# Designing an antibody against a sulfur carrier protein

The target is the molybdopterin synthase sulfur carrier subunit from Staphylococcus: MQILYFAELKEILKKNTEIIEINDSISVKQLKETINAKYPEVSEKTYQIAVNEEFVQDNDTVKNMDIVALIPPVSGG

The starting binder is an antibody Fv: VH: EVQLQQSGAELVRPGASVKLSCTASGFTSKFYLIHWVKQRPEQGLEWIGRILPVAGLAEYDPSFQGKATITADTSSNTAYLELSSLTSEDTAVYYCTREPLFGETLVQYWGQGTSVTVSS VL: DIQMTQSPASLSASVGETVTITCRASGNIDDYLAWYQQKQGKSPQLLVYNADNLADGVPSRFSGSGSGTQYSLKINSLQPEDFGSYYCQHIEGYDSYTFGGGTKLEVK

The predicted pose of the binder on its target:
């Protein structure tokens, strides 16, 4: 899966995109756990996740070929 | 049919501000990026910045910090570029571009450009 | 701060010739490079993304190659519609940062 990082996530991680290989599919909850384990510095940050033209919830599925956007709340324009 | 229609040419005086618009039609997704690109006469292209309209998140090249402000109105499918404290160096054609956030292949749309002339 | 150095600045060629334009990054950009064509009086159009992927509708006579800090755009068997300006750009994900200085391709 390809992850897109925006705003404070991009600044903290010093990257705007990353490819993470998964073995078919995982839940959005498992995705968050993977990110938090790899990057403890963002584990307390708030963000929405969008996949396949939709904002998704913890029990939704992410596939290895998906593009996944991590979108923090707006802090000002 | 999909289009990006940019606002008309601007003739402005030094020290003023100008606000350019880029209106999309024929698009159905709310997950997209709008970029702004500057091209001075007989010179190359410069990236100004981008916005993610669904979240109101804008980012700028460091050289345009304080010069450019990018905003969007999702209800009208319009993005804006405001340029402040205009000088002769701001005389250029300004392009907006749109690309989907999701997809297997990169598809990119360009507006027709807006000419800004800063003249005393 | 990645700088993109594009060469040559101008190039003259005839219809049917093959030309190569190069772009050098000041540091490794991991194939995050795009190529654009701009015909006189028109907006730029995407040709290539991620170094070697052709954008939709781009003829197969265009090809991108390279890795690390050095990248090339090759145009096989030039057609009359291929004359214009060409730009490389460092693009990472959906972000755009730095354009090369451009190459003007003119008919000989």
């Amino acid at each position: 899966m390809q992850i897109l990082y925006f705003a404070e996530l991009k600044e903290i991680l010093k990257k705007n995109t990353e490819i993470i290989e998964i073995n078919d599919s995982i839940s959005v909850k498992q995705l968050k756990e993977t990110i938090n384990a790899k990057y403890p510095e963002v584990s307390e940050k708030t963000y929405q996740i969008a996949v396949n033209e939709e904002f998704v919830q913890d029990n939704d599925t992410v596939k290895n070929m998906d593009i996944v956007a991590l979108i923090p709340p707006v802090s000002g324009g | 049919e999909v289009q990006l229609q940019q606002s008309g040419a601007e003739l402005v005086r030094p020290g003023a501000s100008v606000k350019l618009s880029c209106t999309a039609s024929g698009f159905t997704s709310k997950f997209y990026l709008i970029h702004w690109v500057k091209q001075r006469p007989e010179q190359g292209l410069e990236w100004i910045g981008r916005i993610l309209p669904v979240a109101g998140l804008a980012e700028y090249d460091p050289s345009f910090q304080g010069k450019a402000t990018i905003t969007a109105d999702t209800s009208s499918n319009t993005a804006y570029l405001e340029l402040s404290s205009l000088t002769s160096e701001d005389t250029a054609v300004y392009y907006c571009t749109r690309e989907p956030l999701f997809g297997e292949t990169l598809v990119q749309y360009w507006g027709q450009g807006t000419s800004v002339t800063v003249s005393s | 701060d990645i700088q993109m150095t594009q060469s040559p600045a101008s190039l003259s060629a005839s219809v049917g010739e093959t030309v190569t334009i190069t772009c050098r990054a000041s540091g490794n950009i991991d194939d995050y490079l795009a190529w654009y064509q701009q015909k006189q009086g028109k907006s730029p159009q995407l040709l290539v993304y991620n170094a070697d992927n052709l954008a939709d509708g781009v003829p197969s006579r265009f090809s991108g190659s390279g890795s690390g800090t050095q990248y090339s755009l090759k145009i096989n068997s030039l057609q009359p519609e291929d004359f214009g300006s060409y730009y490389c750009q460092h693009i990472e994900g959906y972000d755009s940062y730095t354009f090369g200085g451009g190459t003007k391709l003119e008919v000989k």

The site includes a hydrophobic patch on the target's strands, made of L4, F6, A50, I67, A69 and I71. Around it lie K10 on a helix and loop residues such as N16, E53, F55 and V74.

Target residues have no prefix, while H: and L: mark the antibody's heavy and light chains, each numbered sequentially. Each round tests a substitution on the baseline, the best design so far. All structures and binding effects here are computed, and would need experiments to confirm them.

## The second and third heavy-chain loops

Problem: H:L57, in CDR-H2, rests against A7 and V74. True or false: H:L57Q strengthens binding.

Solution: False; predicted binding gets much weaker. Glutamine touches F6 and A7 and hydrogen-bonds to the A7 backbone, and H:K30 meets F55. However, the V74 contact disappears and H:L52 leaves I71. The new bond probably cannot repay the lost hydrophobic packing.

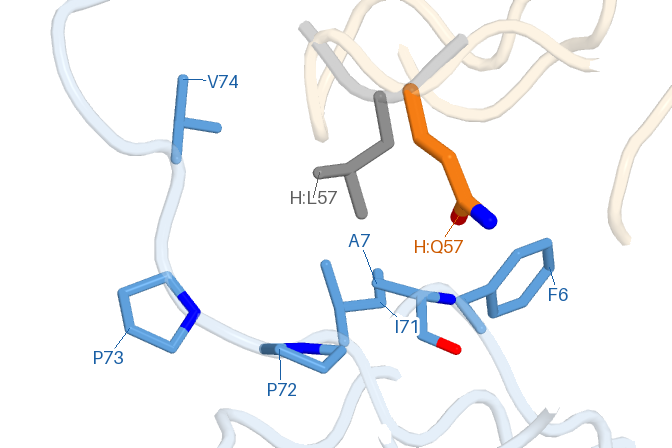
H:L57Q near F6, A7 and V74, with the old side chain gray, the new one orange and target residues blue. Only one of the repeated predictions is pictured each time, with dashes for its possible hydrogen bonds; the text counts only contacts that most of the models share.

Problem: H:E59, in the same loop, forms a salt bridge with K10. Would H:E59Q help or hurt the interaction?

Solution: It is predicted to hurt. Glutamine still hydrogen-bonds to K10, but the salt bridge is gone. Since the two side chains are similar in size, charge is the likely difference.

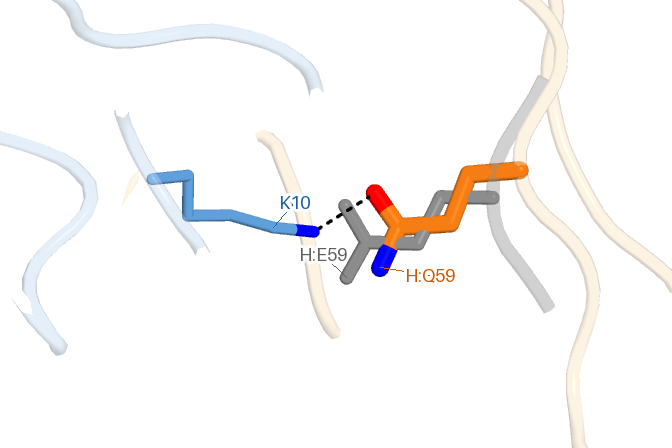
H:E59Q beside target K10.

Problem: H:F102, in CDR-H3, nestles against A50, V51, E53, I67 and A69. Following H:F102W, how does the binder compare with the baseline?

Solution: It is expected to bind far worse. Tryptophan keeps the same neighbours and adds a hydrogen bond to E53, so the contacts do not explain the loss. The larger ring may fit only with strain.

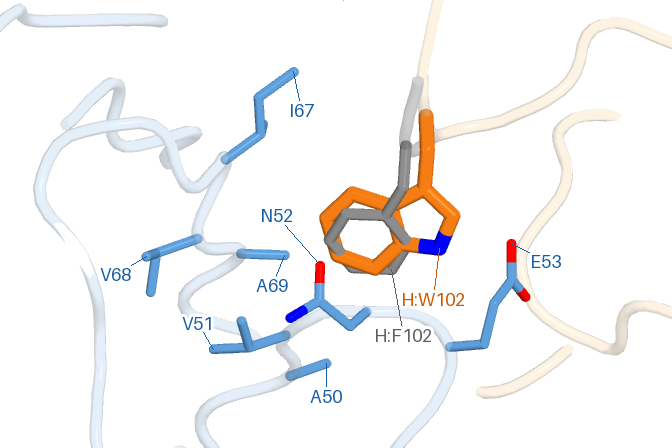
H:F102W among A50, V51, E53, I67 and A69.

Problem: H:A55, in CDR-H2, just grazes I71 and V74. What is the verdict on H:A55F: tighter, looser or the same?

Solution: Much looser, by prediction. The variant has no reliable modelled placement on the target. Phenylalanine suits hydrophobic neighbours chemically, but there may be no room for it here.

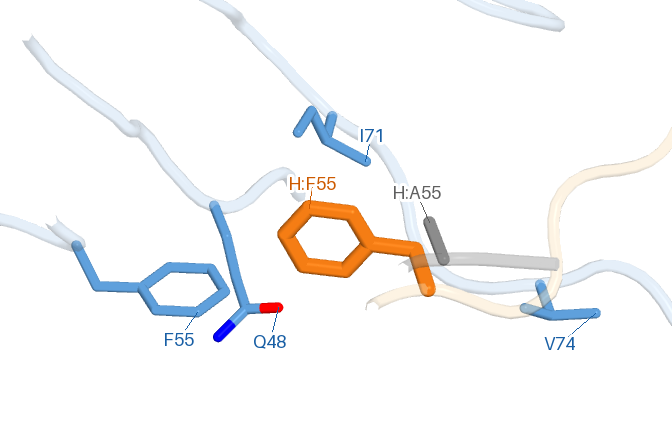
H:A55F with target Q48, F55, I71 and V74.

Problem: H:L52, also in CDR-H2, lies against F6 and I71. Does H:L52D raise, lower or preserve binding?

Solution: It sharply lowers predicted binding, and the arrangement of the complex becomes uncertain. Burying a carboxylate against nonpolar side chains probably strips away its water without offering a partner in return.

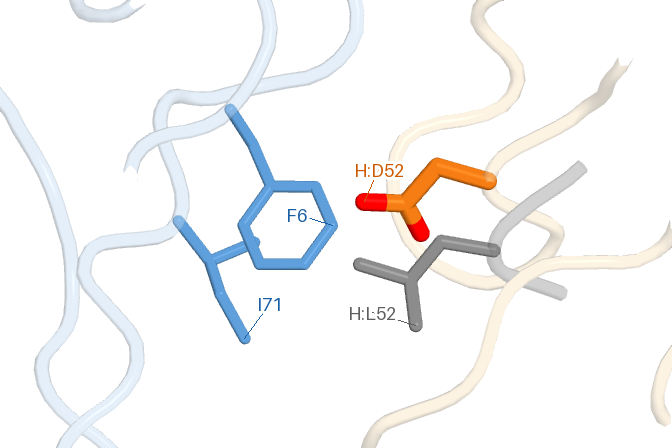
H:L52D overlaid on the baseline pose, beside F6 and I71.

## The first and third heavy-chain loops

Problem: H:S29, in CDR-H1, hydrogen-bonds to E53. What effect does H:S29E have on affinity?

Solution: Computed affinity increases, and H:S29E joins the baseline. Glutamate trades the hydrogen bond for packing against E53, while H:K30 and H:F31 gain backbone hydrogen bonds to that residue and H:F31 reaches I71. Two glutamates would ordinarily repel, so the benefit probably comes from how the surrounding loop settles.

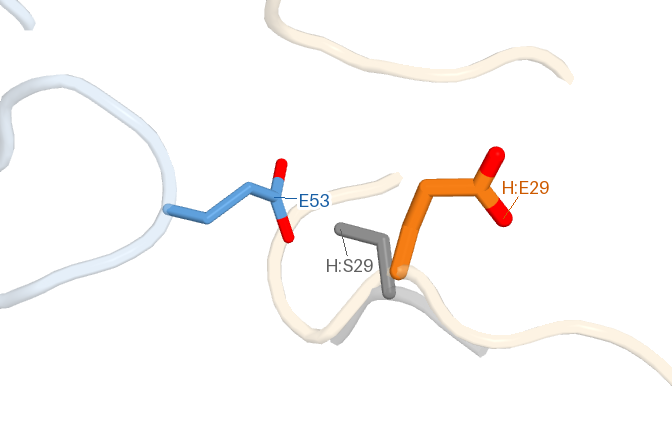
H:S29E beside target E53.

Problem: H:F102 covers the patch around A50, I67 and A69. True or false: H:F102V strengthens binding.

Solution: False; predicted binding is far weaker, and no dependable bound structure emerges. Valine is hydrophobic but probably too short to span the patch. Together with the tryptophan result, this suggests a narrow size preference.

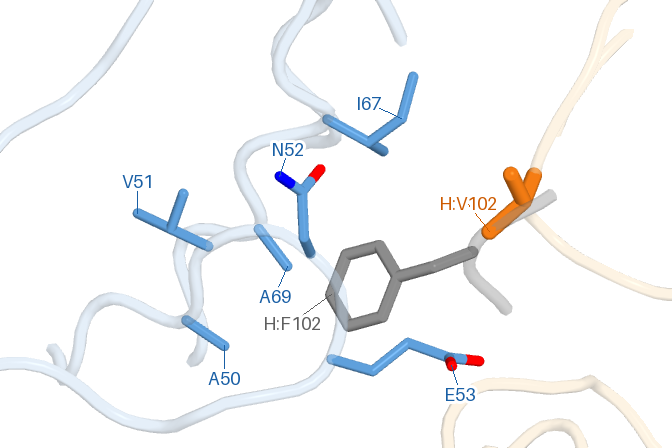
H:F102V facing A50, V51, I67 and A69.

Problem: H:I34, in CDR-H1, makes no lasting contact with the target. Would H:I34M help or hurt?

Solution: Neither, really: predicted binding is about the same, and the baseline keeps isoleucine. Methionine also stays clear of the target, which likely explains why this hydrophobic swap matters little.

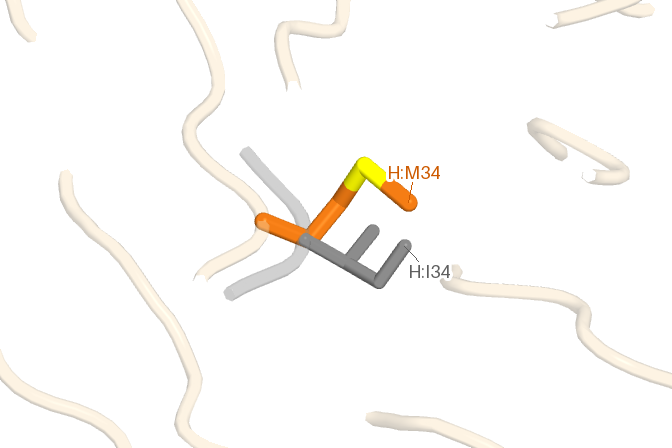
H:I34M, with no target residue close enough to draw.

Problem: H:F31, in CDR-H1, touches A50, E53, E54, F55 and I71, with a backbone hydrogen bond to E53. After H:F31Y, how does binding compare with the baseline?

Solution: It is predicted to be far worse, with no well-defined docking position. Tyrosine adds only a hydroxyl, so the ring's tip may sit where there is neither space nor a polar partner for one.

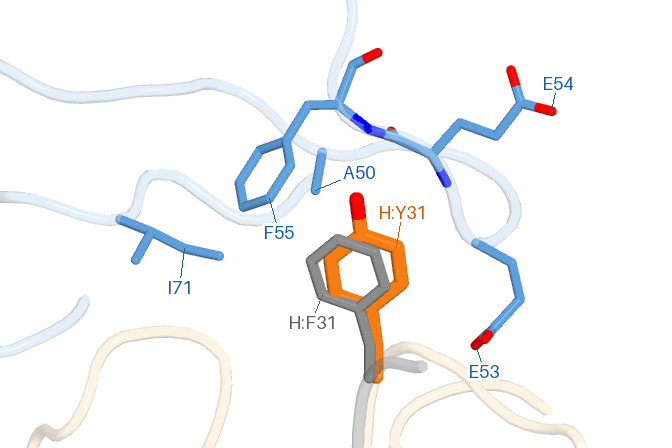
H:F31Y overlaid on the baseline pose, near A50, E53, F55 and I71.

Problem: Back in CDR-H3, the H:F102 ring contacts A50, V51, E53, I67 and A69. Is binding tighter, looser or the same with H:F102S?

Solution: Far looser in the prediction, which cannot place the antibody with any certainty. Small, polar serine presumably leaves the hydrophobic patch uncovered.

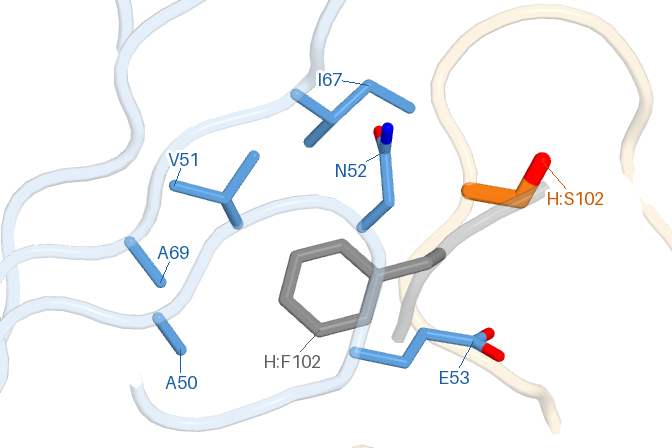
H:F102S near A50, E53, I67 and A69.

Problem: Next door, H:L101 leans on L4 and F6. Does H:L101Y raise, lower or preserve binding?

Solution: It greatly lowers computed binding. There is no trustworthy complex to inspect, but tyrosine's long, rigid ring may crowd a strand surface that accommodates leucine.

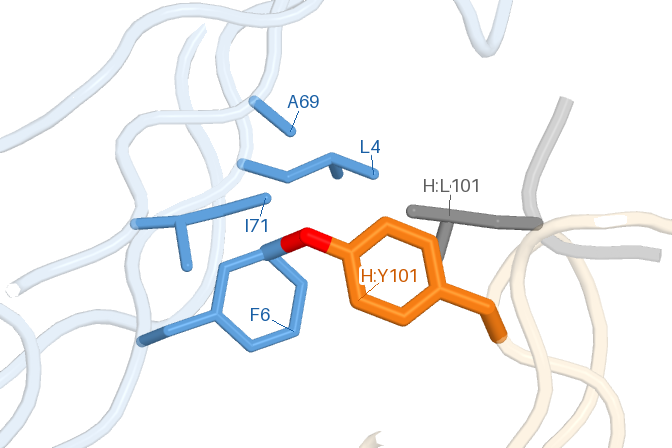
H:L101Y with L4, F6, A69 and I71.

## The light-chain edge and the target's E53 loop

Problem: L:Y94, in CDR-L3, sits against target residue L4. How does L:Y94E affect affinity?

Solution: There is no discernible effect on predicted affinity, so tyrosine stays. Glutamate only brushes K14 and N16. Meanwhile, H:L57 gains contact with P72, L:Y32 meets T17, and a backbone hydrogen bond to N16 passes from L:E92 to L:G93. These adjustments may offset the missing ring.

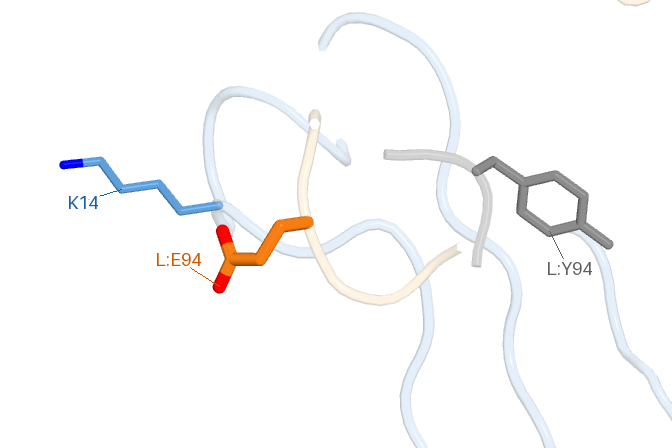
L:Y94E near K14, with the old binder overlaid on the new pose.

Problem: H:E29 rests against E53. Following H:E29K, how does the binder compare with the baseline?

Solution: It is predicted to bind worse. Lysine still touches E53 but forms no salt bridge. The backbone hydrogen bonds from H:K30 and H:F31 to E53 vanish, as does the one from L:E92 to N16. Again, loop positioning seems to outweigh simple charge matching.

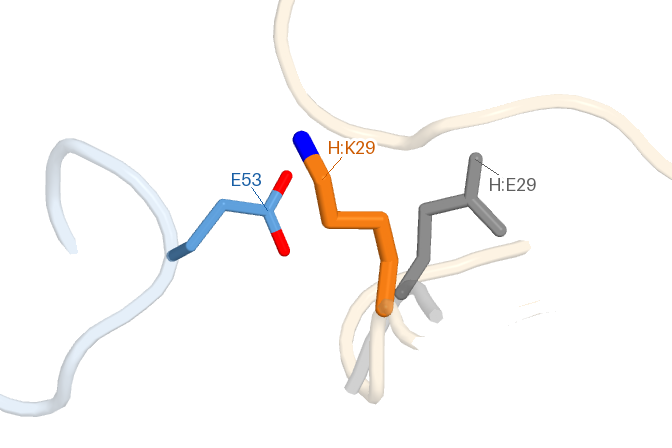
H:E29K beside target E53.

Problem: The H:F31 ring spans from E53, E54 and F55 to A50 and I71. What is the verdict on H:F31L: tighter, looser or the same?

Solution: Much looser, as computed, and the binding geometry is unresolved. Leucine keeps the hydrophobic character but probably cannot replace the ring's broad, flat face.

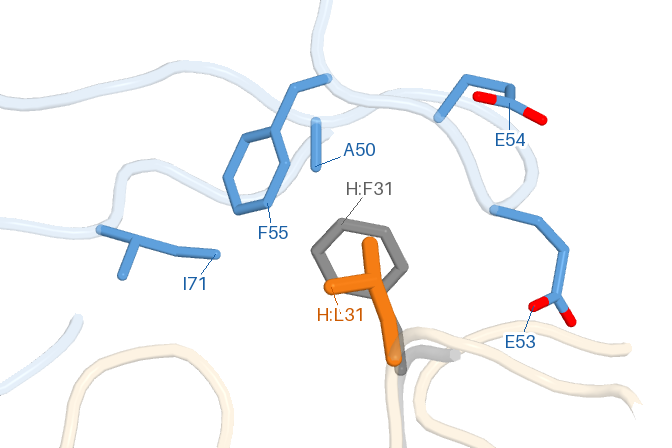
H:F31L among A50, E53, E54, F55 and I71.

Problem: H:F31 touches both the E53 loop and strand residues A50 and I71. Does H:F31I raise, lower or preserve binding?

Solution: It lowers predicted binding by a wide margin. Isoleucine keeps the backbone hydrogen bond and the packing with E53 and F55, but loses A50, E54 and I71. Its shorter reach likely costs more than a new hydrogen bond from L:Y94 to the N16 backbone returns.

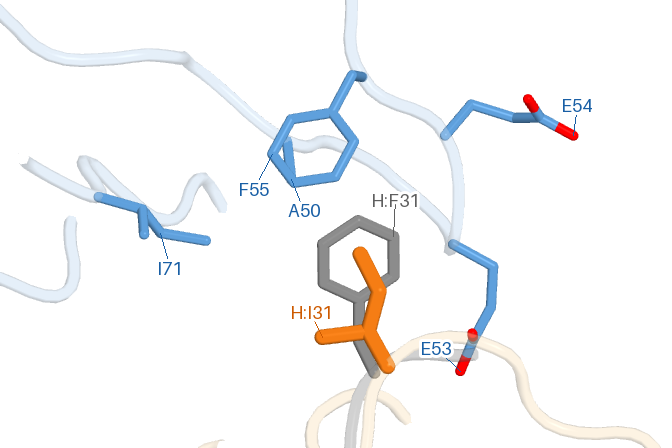
H:F31I with A50, E53, E54, F55 and I71.

## Around I67, N16 and F55

Problem: H:G103, in CDR-H3, lies at the very edge of contact with I67. What does H:G103S do to affinity?

Solution: Predicted affinity increases, and H:G103S is carried forward. Serine also only skims I67, so local contacts do not explain the gain, although L:D95 now touches N16. Being less flexible than glycine, serine may steady the loop that holds H:L101 and H:F102.

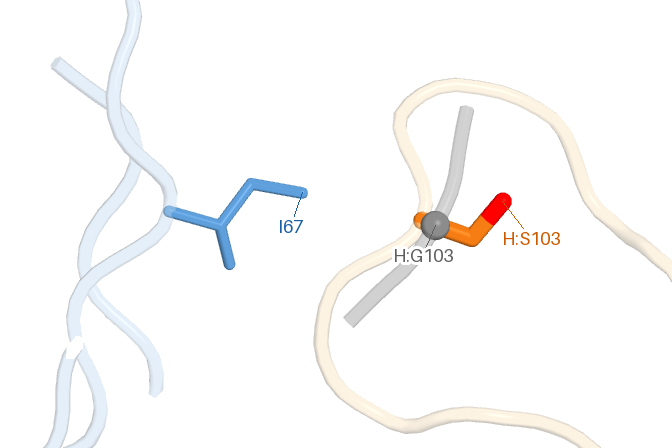
H:G103S beside target I67.

Problem: L:E92, in CDR-L3, makes a backbone hydrogen bond to N16. True or false: L:E92L strengthens binding.

Solution: True, modelled binding improves, and L:E92L enters the baseline. In place of that bond, leucine packs against N16 and T17. Elsewhere, H:L33 meets F6, H:L57 meets P72, H:E59 hydrogen-bonds to the A7 backbone, and H:R50 no longer sits close to the like-charged K10. L:Y94 gives up contact with F6 and a hydrogen bond to the Y5 backbone. The gain may reflect both local packing and a wider resettling of the interface.

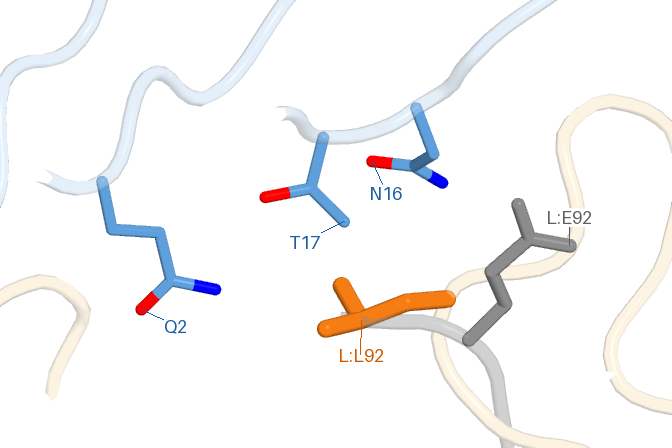
L:E92L near Q2, N16 and T17.

Problem: H:F31 still lies against A50, E53, E54, F55 and I71. Would H:F31S help or hurt?

Solution: It is predicted to hurt badly, leaving no convincing bound arrangement. Serine probably offers too little surface to replace the ring's packing.

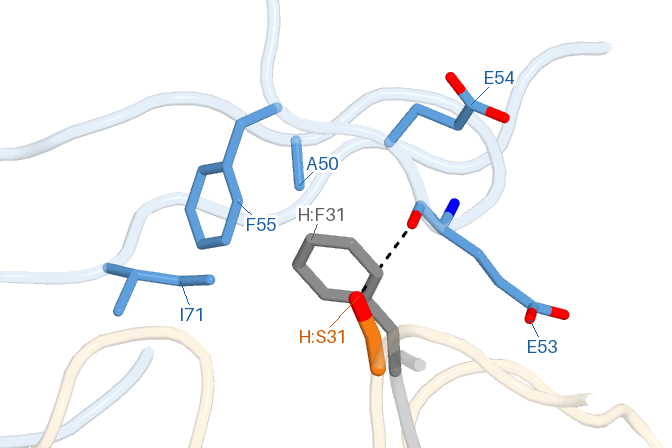
H:F31S facing A50, E53, E54, F55 and I71.

## The whole interface

The best design carries H:S29E/H:G103S/L:E92L. It is predicted to bind far better than the starting antibody, and its interface is modelled with confidence.

Its sequence is: VH: EVQLQQSGAELVRPGASVKLSCTASGFTEKFYLIHWVKQRPEQGLEWIGRILPVAGLAEYDPSFQGKATITADTSSNTAYLELSSLTSEDTAVYYCTREPLFSETLVQYWGQGTSVTVSS VL: DIQMTQSPASLSASVGETVTITCRASGNIDDYLAWYQQKQGKSPQLLVYNADNLADGVPSRFSGSGSGTQYSLKINSLQPEDFGSYYCQHILGYDSYTFGGGTKLEVK

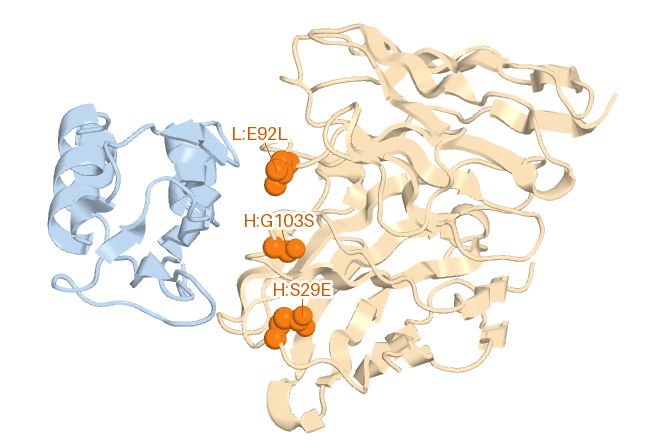
The final complex, with the target pale blue, the binder pale orange and the side chains of H:S29E/H:G103S/L:E92L as orange spheres.

For this target, the predictions favor a closely fitted hydrophobic centre. That means phenylalanine at H:31, between the E53 loop and the strands, and at H:102, over A50, I67 and A69. It also means leucine at H:52 against F6 and I71, at H:57 against A7, P72 and V74, and at H:101 against L4 and F6.

Around that centre, they favor a negative charge at H:59 to pair with K10, and leucine at L:92 beside N16 and T17. Glutamate at H:29 and serine at H:103 are also preferred, perhaps for their effects on loop shape. H:34 and L:94 each tolerate the one alternative tried.

The predictions argue against resizing either phenylalanine or adding a hydroxyl to H:F31, placing polar side chains at H:52 or H:57, and putting aromatic rings at H:55 or H:101. They also disfavor lysine at H:29, even with the negatively charged E53 beside it.